Substitutions in a nanobody against a terminase

The target is a terminase from Oscillospiraceae: MPKKTKQKILRDEIQQDLLDQLERNGTVGAYYTDMITDYMKLWDTKNRLIADIEARGVTVESVTQAGINIKRNDSVGDLLKTNAQMLKLLDSLGIRPAQTDGGGDVEM

The starting nanobody, numbered sequentially along its chain: QVQLVESGGGLVQPGGSLRLSCAASGFTFSKLIMNWYRQVPGQGLEWVTSILDNGLTFYADSVKGRFTVSRDNPKSTVSLQMNSLKPEDTGVYYCMAFEDGPSAPFHWGQGTQVTVSS

Backbone model:
């Protein structure tokens, strides 16, 4: 059998945790299961954006006729929007993460 | 108008630690993406680490596991804890901030010198 990556194992655990929370909350219907599917696709997008920022940085250099210019990596803004939408989906599912202050490694 | 003021630089021996601080004033700190850059002698400006407005952190490979960035939004500060310092970490460390948004300007501090030498 093909070996699951560490990230794939985590993905499956998160998805199952969300499904289990829906069952405990008594939240019924394909609408809610579809929202979990949407959440997992956003989670995939979040990780691709994180990987891009890790590879290229929060800012990037561009070479112009005037010299080297620093500009933001578009993935940063996209990551923030993706994370915000993931939190909205959790709220709509009746699932609220614990509130945290900043700092530390990449989370959620 | 944003002002960024770095502090905490100095001379330290290899293997030592320093903690840099950057104090921000002049707009809403909780909206800022905070960054540390360094200017290494004889080299260009190098990105070191960032902490996003939502608290996510990113590190250059050269400092990962040794440096920790954090923010204190009530105090409008970002800090950089630098452990296991090496001579190649020597340089002028700059705080840089921008808000999320395609046209938001970059704001730079004036820098603080870090020297790692025996």
């Amino acid at each position: 059998m093909p070996k699951k990556t560490k990230q794939k194992i985590l993905r499956d655990e998160i998805q199952q945790d969300l499904l289990d929370q829906l069952e405990r909350n008594g939240t019924v219907g394909a609408y809610y299961t579809d929202m979990i599917t949407d959440y997992m696709k956003l989670w995939d997008t979040k990780n691709r954006l994180i990987a891009d920022i890790e590879a290229r940085g929060v800012t990037v250099e561009s070479v112009t006729q005037a010299g080297i210019n620093i500009k933001r990596n578009d993935s940063v803004g996209d990551l923030l929007k993706t994370n915000a939408q993931m939190l909205k989906l959790l709220d709509s599912l009746g699932i609220r993460p614990a509130q945290t202050d900043g700092g530390g490694d990449v989370e959620m | 108008q944003v002002q960024l003021v770095e502090s905490g630089g100095g001379l330290v021996q290899p293997g030592g630690s320093l903690r840099l601080s950057c104090a921000a004033s002049g707009f809403t700190f909780s909206k800022l993406i905070m960054n540390w850059y360094r200017q290494v002698p004889g080299q260009g400006l190098e990105w070191v680490t960032s902490i996003l407005d939502n608290g996510l952190t990113f590190y250059a490979d050269s400092v990962k596991g040794r440096f920790t960035v954090s923010r204190d939004n009530p105090k409008s500060t970002v800090s950089l804890q630098m452990n296991s310092l090496k001579p190649e970490d020597t340089g002028v460390y700059y705080c840089m901030a921008f808000e999320d948004g395609p046209s938001a300007p970059f704001h730079w501090g004036q820098g603080t010198q870090v020297t790692v030498s025996s």

Every structure and effect described here is predicted, and none comes from measurement.

1. Q: The binder's L56, in CDR2, rests against target L79, and its F106, in CDR3, lies on target I70, K71 and R72. What happens with L56P and F106L together?

A: The modelled interaction gets much weaker, and no reliable pose emerges. Proline may distort CDR2 while leucine covers less of the target's strand, but this mutant cannot separate the two.

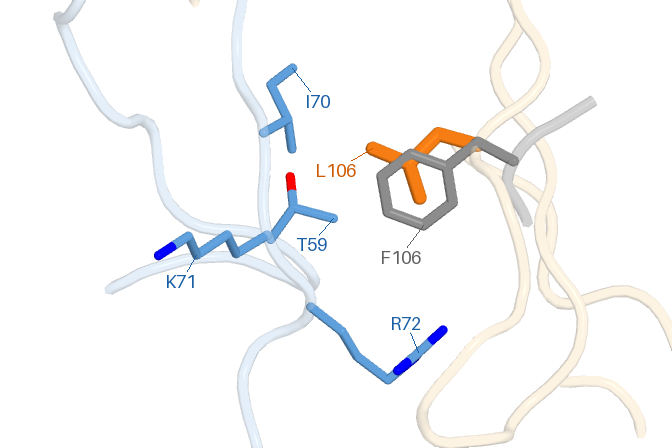
F106L beside target T59, I70, K71 and R72, with the old side chain gray, the new one orange and the target's residues blue. Only one of the repeated predictions is pictured each time, with dashes for its possible hydrogen bonds; the text goes by what most predictions agree on, which may be fewer bonds.

2. Q: What does F106H alone do, putting histidine where phenylalanine meets target I70, K71 and R72?

A: It is predicted to be severely damaging, leaving the placement uncertain. Histidine is smaller and more polar, so it probably suits isoleucine and the carbon stems of lysine and arginine poorly.

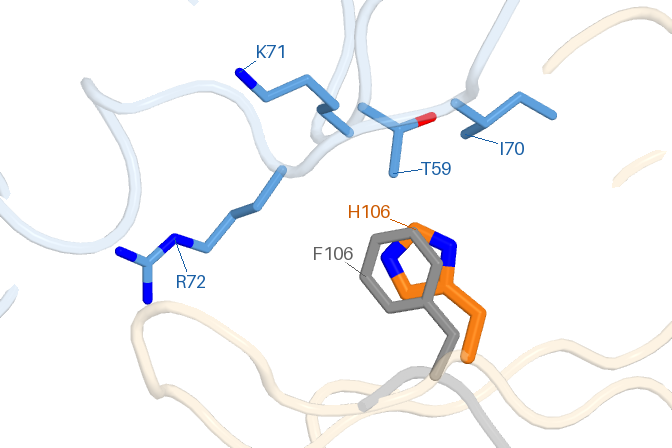
F106H with target T59, I70, K71 and R72.

3. Q: The binder's N54, in CDR2, touches target L80. How does N54D fare alongside F106K, on the target's I70–R72 strand?

A: The modelled interaction weakens sharply, with no trustworthy pose. Either substitution could be responsible: one puts a charge against leucine, the other a positive charge beside target K71 and R72.

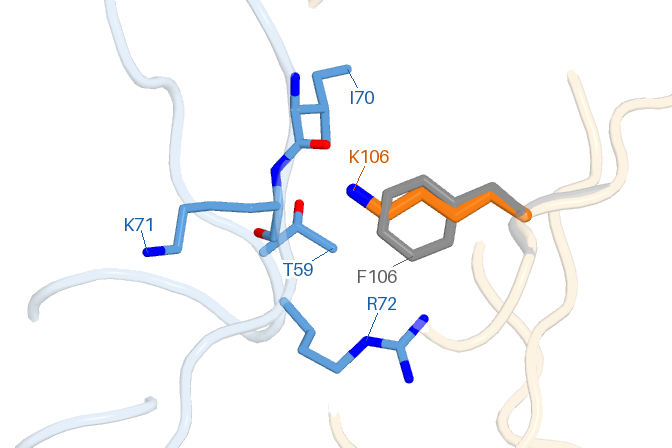
F106K laid onto the starting pose, with target T59, I70, K71 and R72.

4. Q: The binder's S103, in CDR3, only grazes target R72. What comes of S103D?

A: It is predicted to be tolerated, with little change, and is not kept. The aspartate also just brushes R72, apparently too peripheral to profit from the opposite charge.

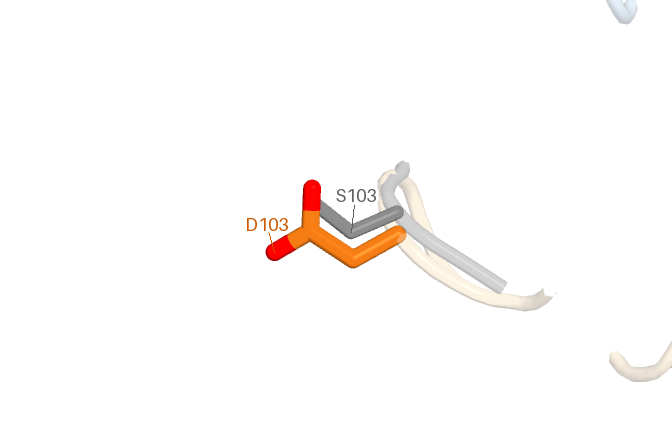
S103D, with no target residue near enough to draw.

5. Q: The binder's I51, in CDR2, has no lasting target contact, while F106 covers target I70, K71 and R72. What follows from I51H with F106Y?

A: The modelled interaction gets weaker. Y106 keeps I70 and R72 and hydrogen-bonds to the R72 backbone, but loses K71; H51 stays clear of the target. The cost could lie in the shifted packing, or in histidine unsettling CDR2.

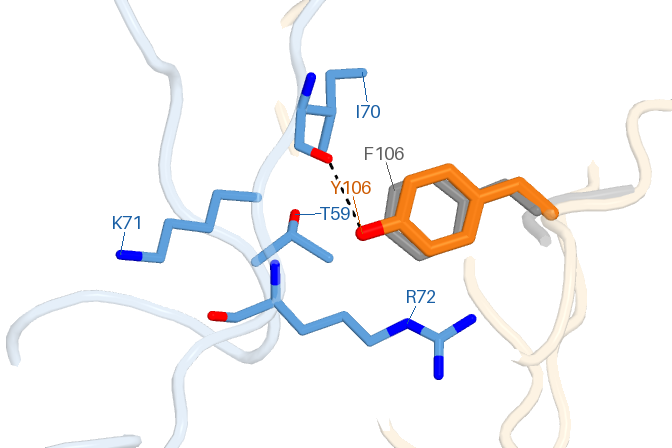
F106Y with target T59, I70, K71 and R72.

6. Q: The backbone of the binder's A104, in CDR3, hydrogen-bonds to target R72. What if A104G accompanies F106K, which replaces the ring on I70, K71 and R72?

A: Heavy damage is predicted, and the pose is unresolved. Glycine may loosen the loop, though F106K, shared with mutant 3, could be enough.

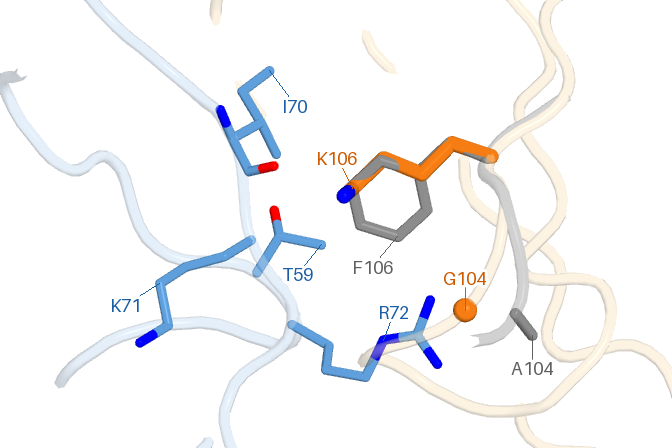
F106K and A104G laid onto the starting pose, with target T59, I70, K71 and R72.

7. Q: How does F106L behave by itself against target I70, K71 and R72?

A: The modelled interaction is weaker, though less drastically than in mutant 1, and again has no dependable pose. Being hydrophobic seems insufficient here; the broad, flat ring probably matters. The starting design remains the running best.

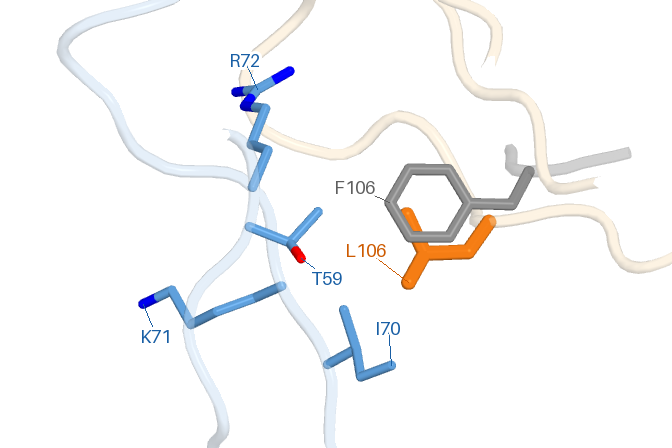
F106L with target T59, I70, K71 and R72.

8. Q: The binder's L52, in CDR2, touches target V76, and its P105, in CDR3, makes no consistent contact. What do L52F and P105L bring?

A: The modelled interaction gets stronger, and this mutant becomes the running best. F52 reaches target I53, V58, V76 and L80, plausibly filling a hydrophobic hollow, while L105 has no steady partner. Elsewhere, the binder's framework K64 gains a salt bridge to target E54, W47 also meets E54, and F98 reaches V76. The binder's S50 and F58 lose their packing on V58, and A104 loses its hydrogen bond to R72.

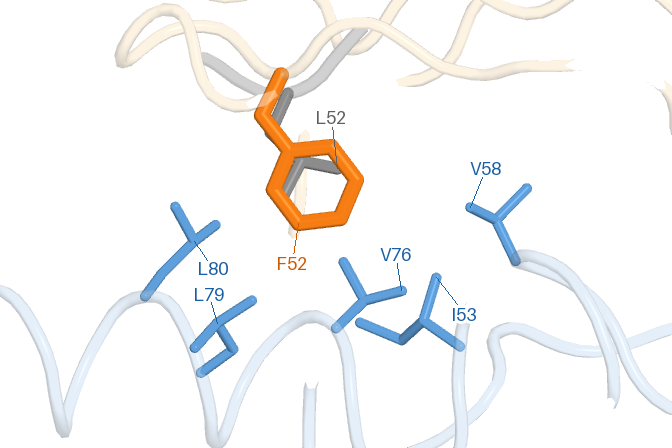
L52F among target I53, V58, V76, L79 and L80.

9. Q: The binder's F52 now spans target I53, V58, V76 and L80. What is the effect of F52L, with L105 left in place?

A: The reversal is predicted to be very damaging. Leucine holds only L80. This isolates position 52 and suggests that the ring drives the previous gain, with no evidence that P105L helps alone.

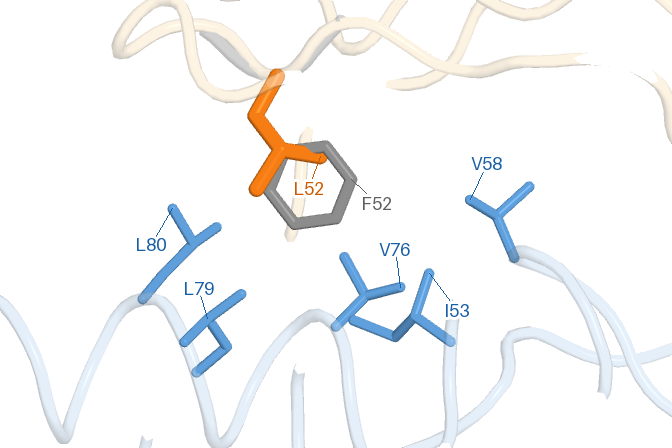
F52L among target I53, V58, V76, L79 and L80.

10. Q: The binder's Y59, in CDR2, skims target E54, and its G101, in CDR3, skims target R72. How do Y59L and G101P turn out?

A: The modelled interaction becomes far weaker, without a credible pose. Such faint contacts explain little. Proline may forbid a backbone shape that glycine allows, but Y59L could also contribute.

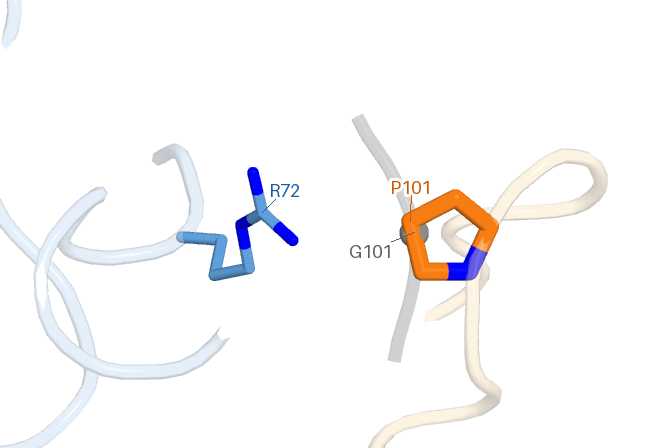
G101P laid onto the running best's pose, with target R72.

11. Q: What about Y59F, which removes the hydroxyl from the binder residue at the fringe of target E54?

A: The prediction is essentially unchanged, and the running best stays. F59 makes the same marginal contact, so the hydroxyl appears dispensable.

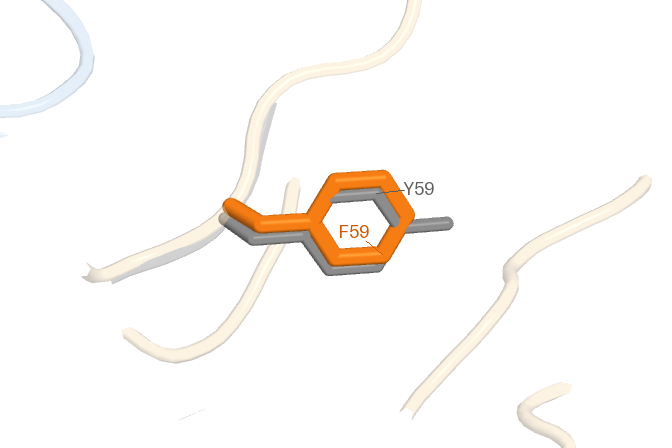
Y59F, with no target residue close enough to show.

12. Q: The binder's D100, in CDR3, forms a salt bridge with target R72 and touches L80; its F106 now covers T59 as well as I70, K71 and R72. What do D100Y and F106S do?

A: They are predicted to be highly damaging, and no convincing placement is found. The mutant gives up both a charge pair and a large packing surface, and either loss might suffice.

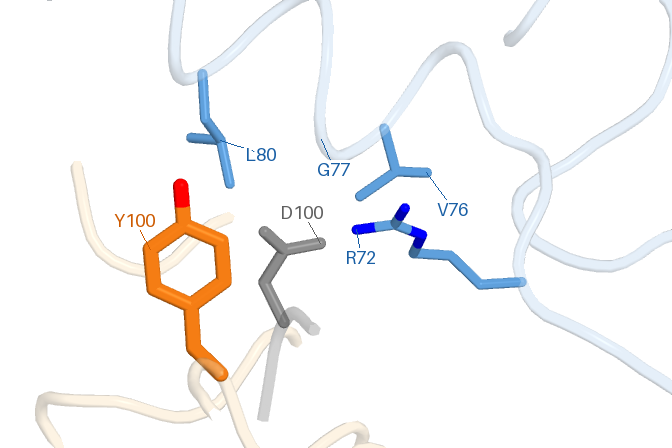
D100Y laid onto the running best's pose, with target R72, V76, G77 and L80.

13. Q: The binder's F52 sits among target I53, V58, V76 and L80, and its G101 lightly touches R72. Where do F52Y and G101S lead?

A: To a much weaker modelled interaction and an uncertain pose. A hydroxyl may be unwelcome among these nonpolar side chains, or CDR3 may need its glycine, which mutant 10 also replaces.

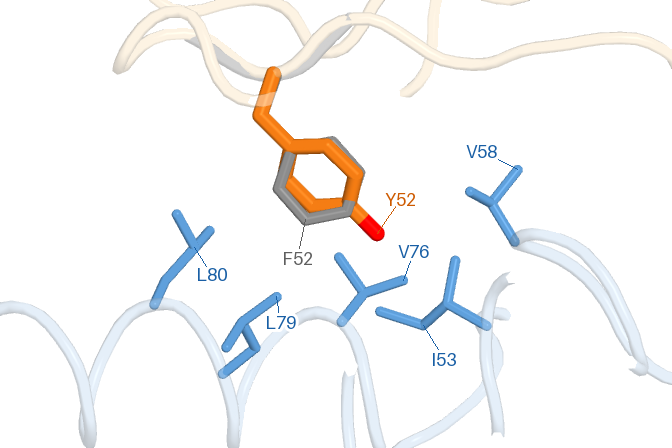
F52Y laid onto the running best's pose, with target I53, V58, V76, L79 and L80.

14. Q: The binder's L56 leans on target L79. What does L56M change?

A: It is predicted to be advantageous and joins the running best. Methionine keeps L79 and adds target I50. Its longer, flexible chain likely lets it reach both of these helical residues while staying nonpolar.

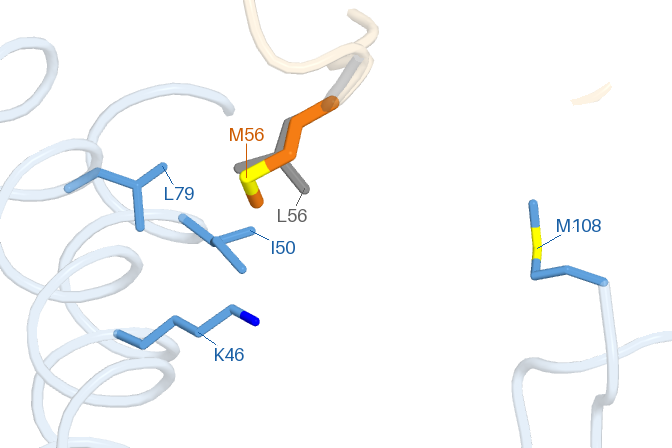
L56M with target K46, I50, L79 and M108.

15. Q: The binder's S50, in CDR2, hardly reaches target V58, while its D100 pairs with R72 and touches L80. What results from S50M with D100F?

A: The modelled interaction suffers greatly, and the pose cannot be trusted. As in mutant 12, an aromatic ring displaces the acidic partner of R72, but methionine might also crowd the space near V58.

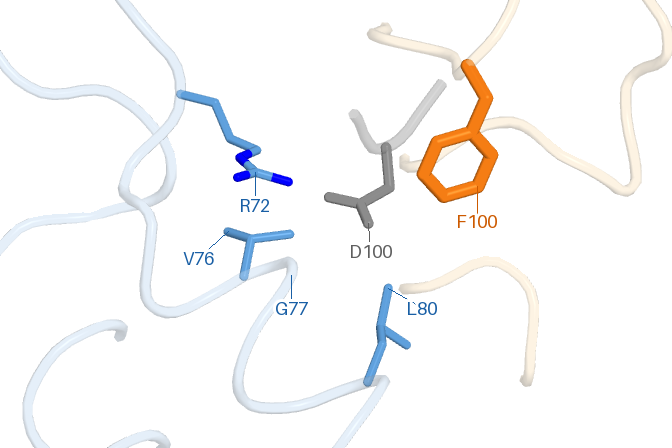
D100F laid onto the running best's pose, with target R72, V76, G77 and L80.

16. Q: The binder's F98, in CDR3, contacts target V58, R72 and V76, and its P102 brushes R72. How does the pair F98L and P102E perform?

A: It is predicted to be strongly damaging. L98 retains only V58, E102 finds no stable partner, and the binder's N54 and D100 both come off target L80. A smaller side chain at 98 or a looser loop without proline could each explain this.

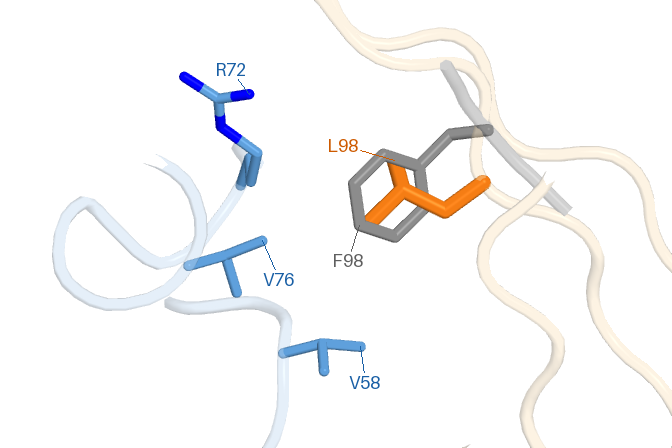
F98L with target V58, R72 and V76.

The best design overall is mutant 14, carrying L52F, L56M and P105L. It is predicted to bind far better than the starting nanobody, with moderate confidence in the modelled interface.

Its sequence: QVQLVESGGGLVQPGGSLRLSCAASGFTFSKLIMNWYRQVPGQGLEWVTSIFDNGMTFYADSVKGRFTVSRDNPKSTVSLQMNSLKPEDTGVYYCMAFEDGPSALFHWGQGTQVTVSS

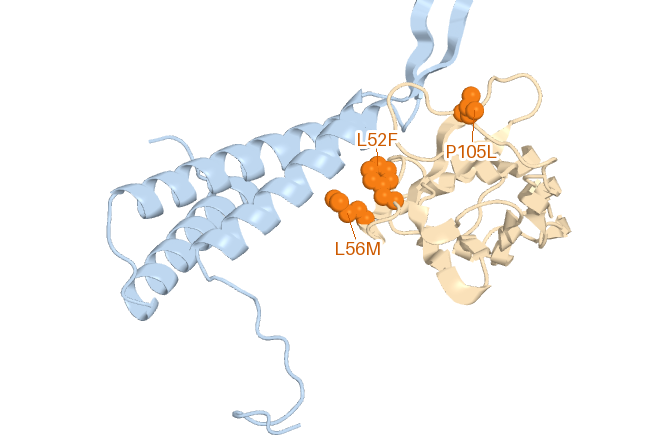
The final complex, with the target pale blue, the binder pale orange and the side chains that differ from the start as orange spheres.

Against this target, the predictions favor large nonpolar side chains on the helical patch of I50, I53, V76, L79 and L80. The clearest cases are the binder's F52 and M56, each preferred to leucine, with F58 and N54 packing alongside. In CDR3 they favor keeping F106 on the target's T59 and I70–R72 strands, and probably F98 across V58, R72 and V76. Polar contacts complete the model: binder D100 with target R72, K64 with E54, and Y37 with T59, though none is tested alone.

The predictions argue against leucine at binder position 52 and against leucine or histidine at 106. Replacing D100, F98 or G101 also looks risky, although the evidence comes only from paired substitutions. At the edge of the interface, S103D and Y59F make little predicted difference.